# Fitting a nanobody to dihydrofolate reductase

The target is a dihydrofolate reductase from the Terrabacteria group, an enzyme that reduces dihydrofolate to tetrahydrofolate.

Target sequence: MLSIIVAFDQNRLIGKDNKMPWHFKEDLRYFKEVTIGHKVVMGRKTFESIVSYIGGPLPERDNIVLSRNLFPNDEVESFKSIDDFLNVYKDHDEEVFIIGGKTIYEQLLPFAKRLYITHIEQEYEGDTYFPNVNYDQYIKLNERQSGVLRFCVYERRIKDEQ

Starting nanobody: QVQLVESGGGVVQPGRSLRLSCAASGFTISDYNMGWYRQAPGKQRELVASISAKDGKKNYADSVKGRFTISRDNSKNTMYLQMNSLKPEDTAVYYCARIDELWIVLGGGPLYWGQGTQVTVSS

The site on the target includes the helical residues Asp27, Leu28, Phe31, Ile50, Tyr53 and Ile54, along with loops carrying Met20, His23, Leu58, Pro59, Glu60 and Arg61. The binder meets it mostly through CDR3, its third variable loop, helped by CDR2 and the framework. Numbering runs sequentially along each chain and follows no antibody scheme. None of these binders was made or tested; structures and binding effects alike are predictions.

## Round 1

Val105 in the binder's CDR3 sits among the target's Phe31, Ile50, Leu58 and Ile99. What does Val105Thr do?

Computed binding goes down, and the start remains the running best. The variant cannot be placed reliably on the target, so its contacts are unknown. A hydroxyl among nonpolar side chains may be costly, at least in this version of the loop.

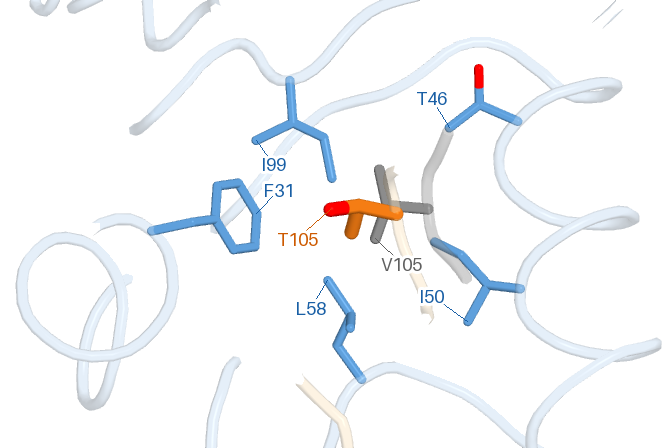
Val105Thr near target Phe31, Ile50, Leu58 and Ile99, with the old side chain gray, the new one orange and target residues blue. Dashes in these pictures mark polar contacts in a single prediction; the discussion ignores those that don't recur across predictions.

## Round 2

In CDR3, Ile104 touches target Ile50 and Tyr53 and makes a backbone hydrogen bond to Ser49, while the binder's Gly108 grazes that tyrosine. How do Ile104Val and Gly108Asn fare together?

The pair is predicted to bind better and is carried forward. Val104 keeps the old contacts and adds target Ile54. Asn108 lies against target Lys19 and Met20, hydrogen bonding to the latter's backbone. This may anchor the loop, though neither replacement can be credited alone.

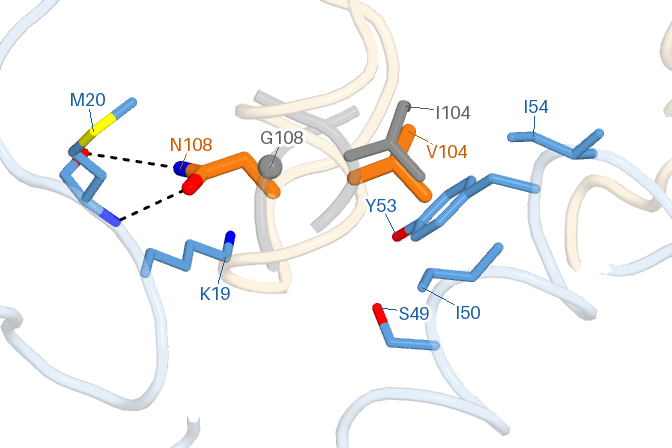
Ile104Val and Gly108Asn with target Lys19, Met20, Ser49, Ile50, Tyr53 and Ile54.

## Round 3

Asn33 in CDR1 only brushes target Ile54 and Pro59. What follows from Asn33Met?

Computed binding goes up, giving a new running best. Met33 rests on both residues, and its longer, nonpolar side chain probably suits them better than an amide does. The gain comes even though binder Val104 loses its links to target Ser49 and Ile54.

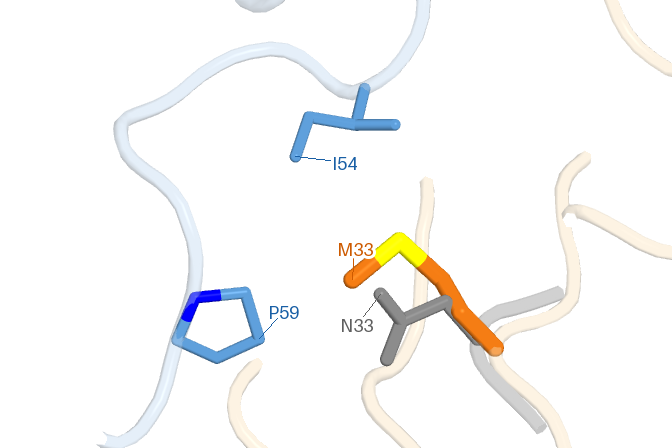
Asn33Met beside target Ile54 and Pro59.

## Round 4

The binder's Val105 still contacts target Phe31, Ile50, Leu58 and Ile99. What happens with Val105Phe?

This variant is predicted to bind worse and is set aside. The ring touches target Thr46, Ile50 and Ile99 but misses Phe31 and Leu58, and binder Val104 comes off target Ile50. The pocket seems to suit a smaller side chain.

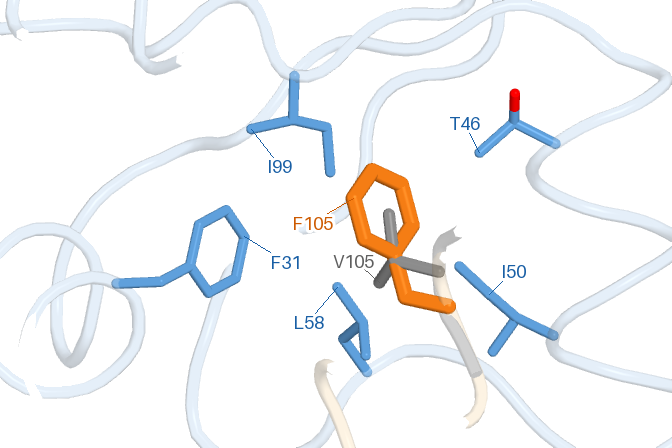
Val105Phe among target Phe31, Thr46, Ile50, Leu58 and Ile99.

## Round 5

Further along CDR3, Gly109 skims target Tyr53, and the binder's Leu111 leans on target His23. What do Gly109Arg and Leu111Ser do together?

They lower computed binding, so neither is kept. Arg109 meets target Tyr53, but Ser111 hardly reaches target His23, and binder Val104 loses target Ile50. Crowding at 109, the missing leucine contact, or both could be responsible.

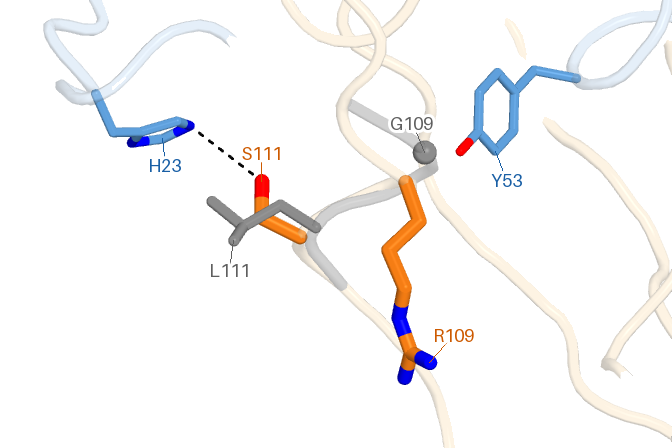
Gly109Arg and Leu111Ser with target His23 and Tyr53.

## Round 6

Leu106 in CDR3 lies against target Met20. How does Leu106Thr compare?

Computed binding is about level, and leucine stays. Thr106 still touches target Met20, and their backbones now share a hydrogen bond. Backbone bonds need no particular side chain, and this one brings no evident net benefit.

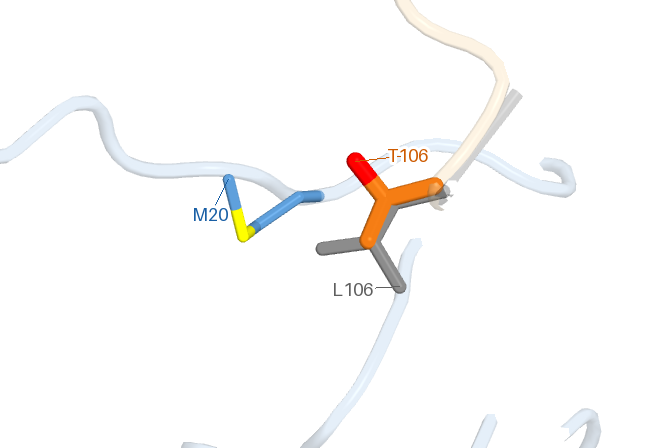
Leu106Thr beside target Met20.

## Round 7

The binder's Gly109 has only a glancing contact with target Tyr53. What is the effect of Gly109Phe?

Computed binding goes down sharply, and glycine is retained. Phe109 does reach the tyrosine, but binder Val104 and Val105 lose target Ile50 and Phe31, respectively. The loop may need glycine's small size or backbone freedom to seat its other residues.

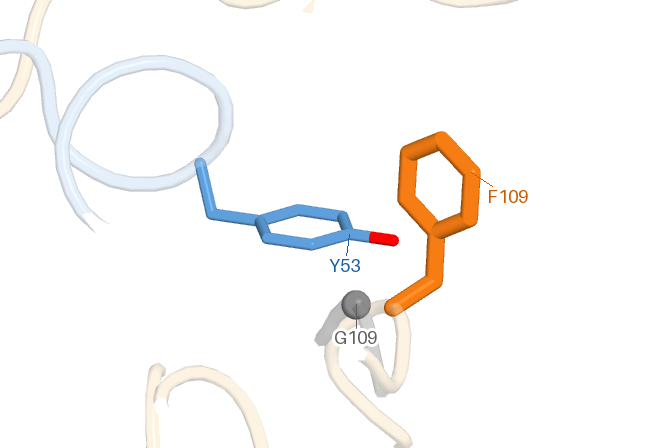
Gly109Phe beside target Tyr53.

## Round 8

Leu106Gln puts an amide where the binder's leucine touches target Met20. How does the prediction respond?

Computed binding hardly moves, leaving the running best in place. Gln106 keeps the contact with target Met20. Together with the threonine result, this suggests that the position need not be hydrophobic.

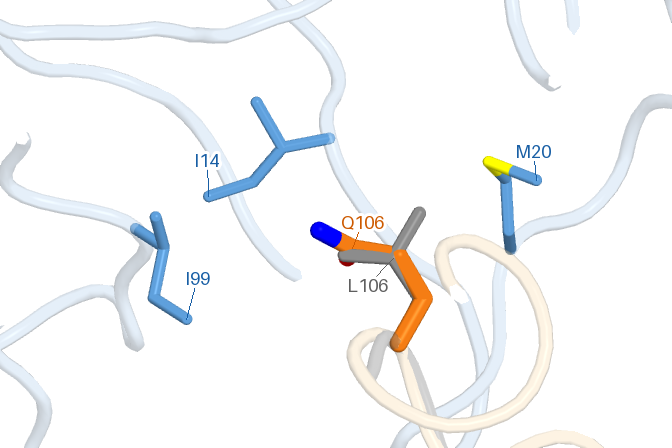
Leu106Gln with target Ile14, Met20 and Ile99.

## Round 9

Asp55 in CDR2 touches the target's Glu60, which is also negative, while binder Val105 contacts target Phe31, Ile50, Leu58 and Ile99. What comes of combining Asp55Gly and Val105Phe?

The combination is predicted to bind far worse and is dropped. Gly55 makes no lasting contact, Phe105 again trades target Phe31 and Leu58 for Thr46, and binder Leu102 loses target Asp27. Round 4 makes phenylalanine the likelier cause, but the contacts do not clearly explain the larger fall.

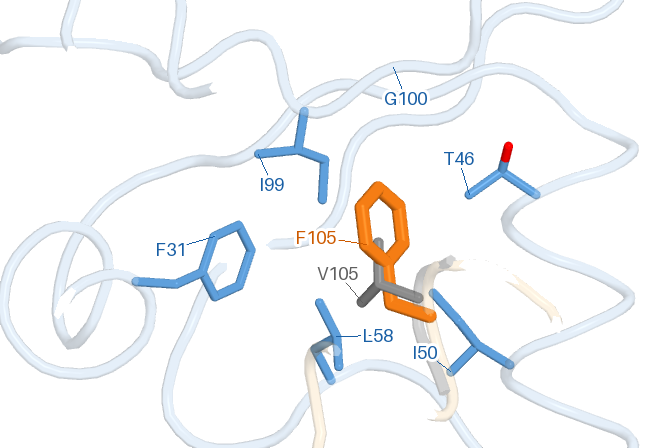
Val105Phe with target Phe31, Thr46, Ile50, Leu58, Ile99 and Gly100.

## Round 10

Leu102 in CDR3 touches target Asp27, Leu28 and Phe31. Binder Asn108 touches target Lys19 and hydrogen bonds to the Met20 backbone. How do Leu102Arg and Asn108Asp fare?

Computed binding goes down, and both are discarded. Arg102 forms a salt bridge with target Asp27 and still touches Leu28 and Phe31. Asp108 stays by target Lys19 but loses the hydrogen bond. That loss, or the cost of burying charge, may outweigh the salt bridge.

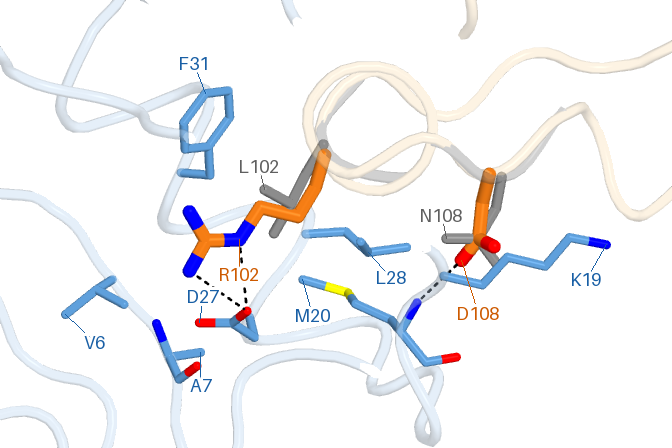
Leu102Arg and Asn108Asp with target Lys19, Met20, Asp27, Leu28 and Phe31.

## Round 11

Binder Asp55 still sits against target Glu60. What does Asp55Gly do by itself?

It is predicted to bind better and becomes the running best. Gly55 has no steady partner, while binder Tyr112 gains contact with target His23. Relief of repulsion between two carboxylates is the likely reason, a benefit that did not show alongside Phe105 in round 9.

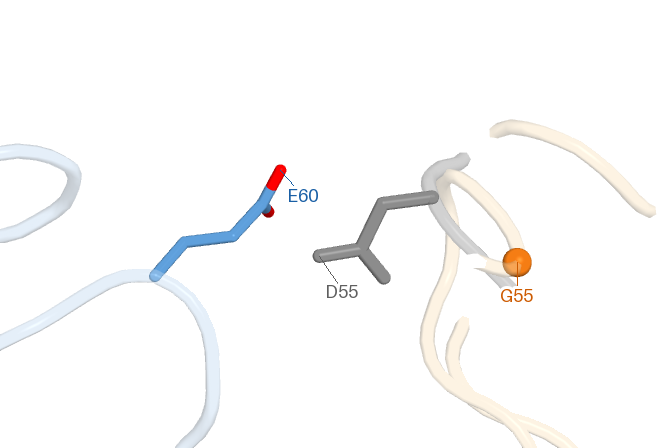
Asp55Gly near target Glu60.

## Round 12

Asp100 in CDR3 rests against the target's nonpolar Leu28. What is the result of Asp100Phe?

A large drop in computed binding follows, so aspartate stays. Phe100 touches the same leucine, and among other shifts, binder Arg98 ends up near the target's likewise positive Lys25. The aspartate may help balance those charges or shape the loop.

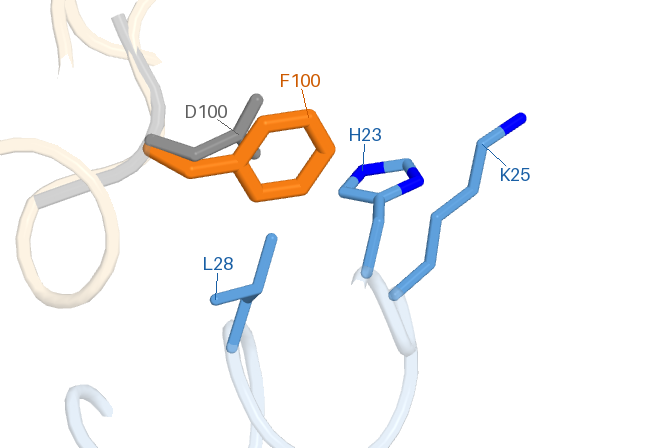
Asp100Phe with target His23, Lys25 and Leu28.

## Round 13

In the running best, Pro110 of CDR3 only grazes target Tyr53. How does Pro110Phe compare?

It is predicted to bind worse and is not kept. Phe110 lies against target Tyr53, but the binder's framework Leu47 loses that contact. Binder Trp103 and Tyr112 also leave target Trp22 and His23, respectively. Proline's rigidity may position its neighbors in a way the larger ring cannot.

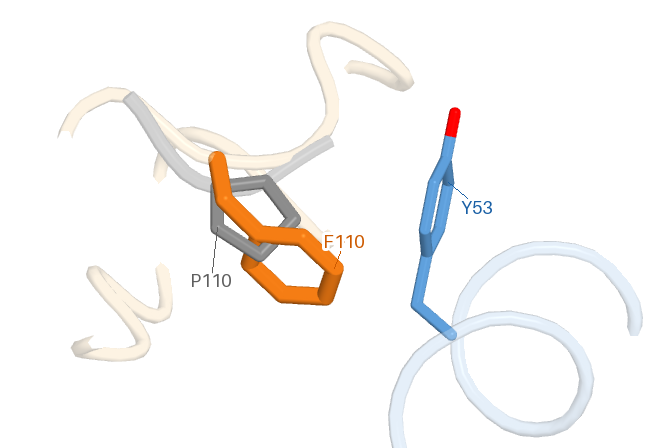
Pro110Phe beside target Tyr53.

## Round 14

Binder Val105 contacts target Phe31, Ile50, Leu58 and Ile99, and its CDR3 neighbor Gly107 brushes target Asn18, Lys19, Ser49 and Tyr53. What happens with Val105Phe plus Gly107Ser?

Computed binding goes far down, and the running best stands. Both new residues form backbone hydrogen bonds with target Met20, but the binder shifts, and its Leu47, Ser50 and Ser52 lose their packing against target Tyr53, Ile54 and Pro59. Bulk at 105 probably contributes, while serine's share cannot be separated.

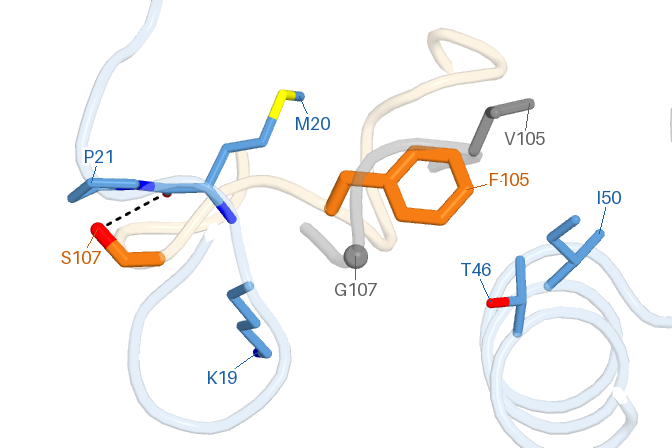
Val105Phe and Gly107Ser near target Lys19, Met20, Pro21, Thr46 and Ile50, with the old binder laid onto the new pose.

## Round 15

Trp103 in CDR3 contacts target Met20, Trp22 and His23. What does Trp103Arg do?

Computed binding goes up by a wide margin, and the replacement is carried forward. Arg103 lies along target Met20 and Leu28 and hydrogen bonds to His23. Binder Tyr112 also bonds to that histidine, and binder Val104 regains its backbone bond to target Ser49. Removing the bulky, rigid indole may let the whole loop settle better.

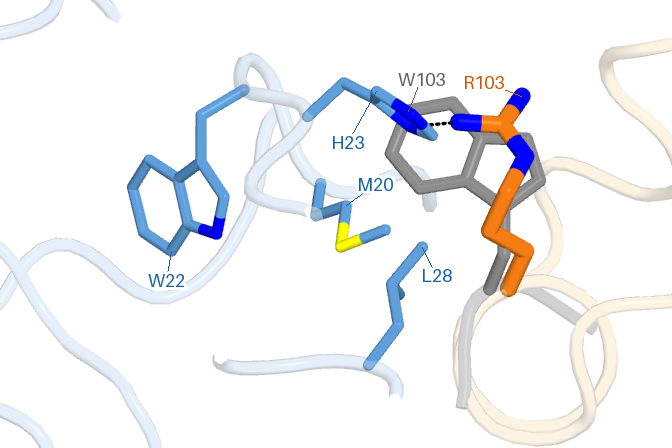
Trp103Arg with target Met20, Trp22, His23 and Leu28.

## Round 16

Binder Arg103 now engages target Met20, His23 and Leu28, and binder Leu106 touches the same methionine. How do Arg103Ser and Leu106Ile fare together?

The pair is predicted to bind about as well and is not adopted. Ser103 scarcely reaches target Met20 and Leu28, while Ile106 contacts target Lys19 and Met20. The previous gain may therefore owe more to losing tryptophan than to adding arginine, unless isoleucine is compensating.

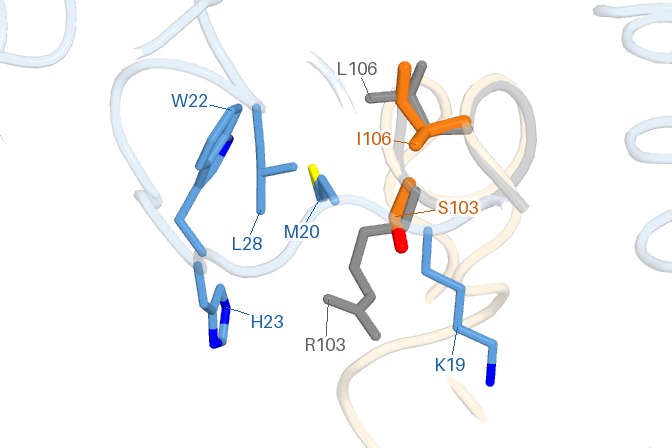
Arg103Ser and Leu106Ile with target Lys19, Met20, Trp22, His23 and Leu28.

## Round 17

Binder Val105 remains among target Phe31, Ile50, Leu58 and Ile99. What does Val105Thr do in the present running best?

Computed binding is essentially unchanged, and valine stays. Thr105 keeps only target Ile50, and binder Arg103 and Val104 lose target Met20 and Ile50, respectively, so the contacts do not explain the tolerance. The replacements kept since round 1 may help the loop accept a polar side chain of valine's size.

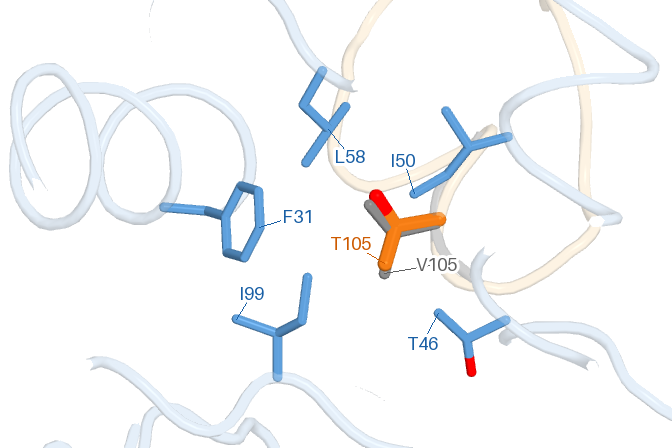
Val105Thr among target Phe31, Thr46, Ile50, Leu58 and Ile99.

## Round 18

Ser50 in CDR2 touches target Ile54 and hydrogen bonds to its backbone. What follows from Ser50Met?

Predicted binding stays about the same, so serine is retained. Met50 touches target Ile54 without the hydrogen bond, and binder Tyr112 loses its bond to target His23. New contacts may offset this: binder Lys54 makes a backbone hydrogen bond to target Glu60, and binder Glu101 reaches target Lys32.

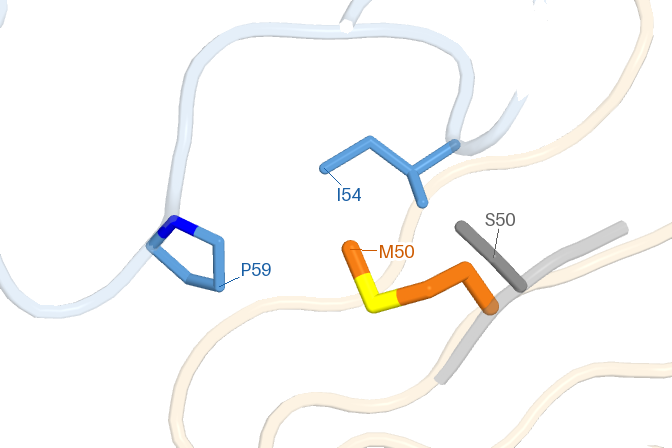
Ser50Met beside target Ile54 and Pro59.

## The overall best design

The best design is the one from round 15, carrying Asn33Met, Asp55Gly, Trp103Arg, Ile104Val and Gly108Asn. It is predicted to bind far better than the start, and its interface is modelled with confidence.

Final sequence: QVQLVESGGGVVQPGRSLRLSCAASGFTISDYMMGWYRQAPGKQRELVASISAKGGKKNYADSVKGRFTISRDNSKNTMYLQMNSLKPEDTAVYYCARIDELRVVLGNGPLYWGQGTQVTVSS

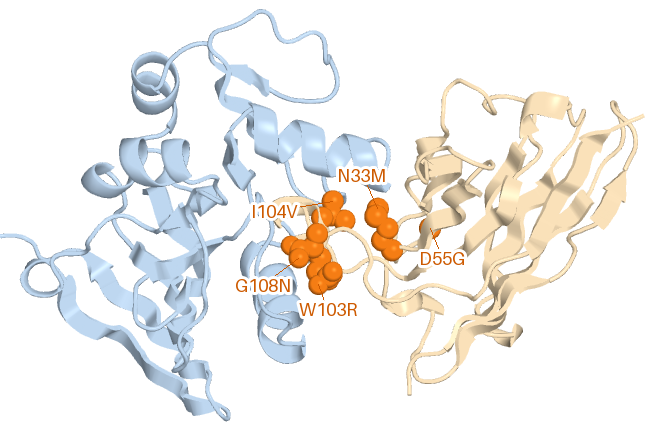
The whole final complex, with the target pale blue, the binder pale orange and side chains that differ from the start as orange spheres.

## What this target wants from a binder

The predictions favor a CDR3 that sets aliphatic side chains against the target's helices: Leu102 on target Leu28 and Phe31, Val104 on target Ile50, Tyr53 and Ile54, and a compact Val105 in the pocket by target Phe31 and Ile50. Polar contacts surround these, with binder Glu101 pairing with target Arg61 and binder Asn108 bonding to the target's Met20 backbone. At binder position 103, arginine is strongly favored over tryptophan, though serine also serves when paired with Ile106. Position 106 accepts varied side chains.

Outside CDR3, the models favor a nonpolar binder Met33 against target Ile54 and Pro59, and glycine over aspartate at 55, near target Glu60. Binder Tyr37 and Leu47 hold the target's Tyr53 region, and binder position 50 takes serine or methionine.

The predictions argue against phenylalanine at binder positions 100, 105, 109 and 110, and against the pairs Gly109Arg with Leu111Ser and Leu102Arg with Asn108Asp. At this site, a larger side chain often makes a contact of its own while its neighbors lose theirs.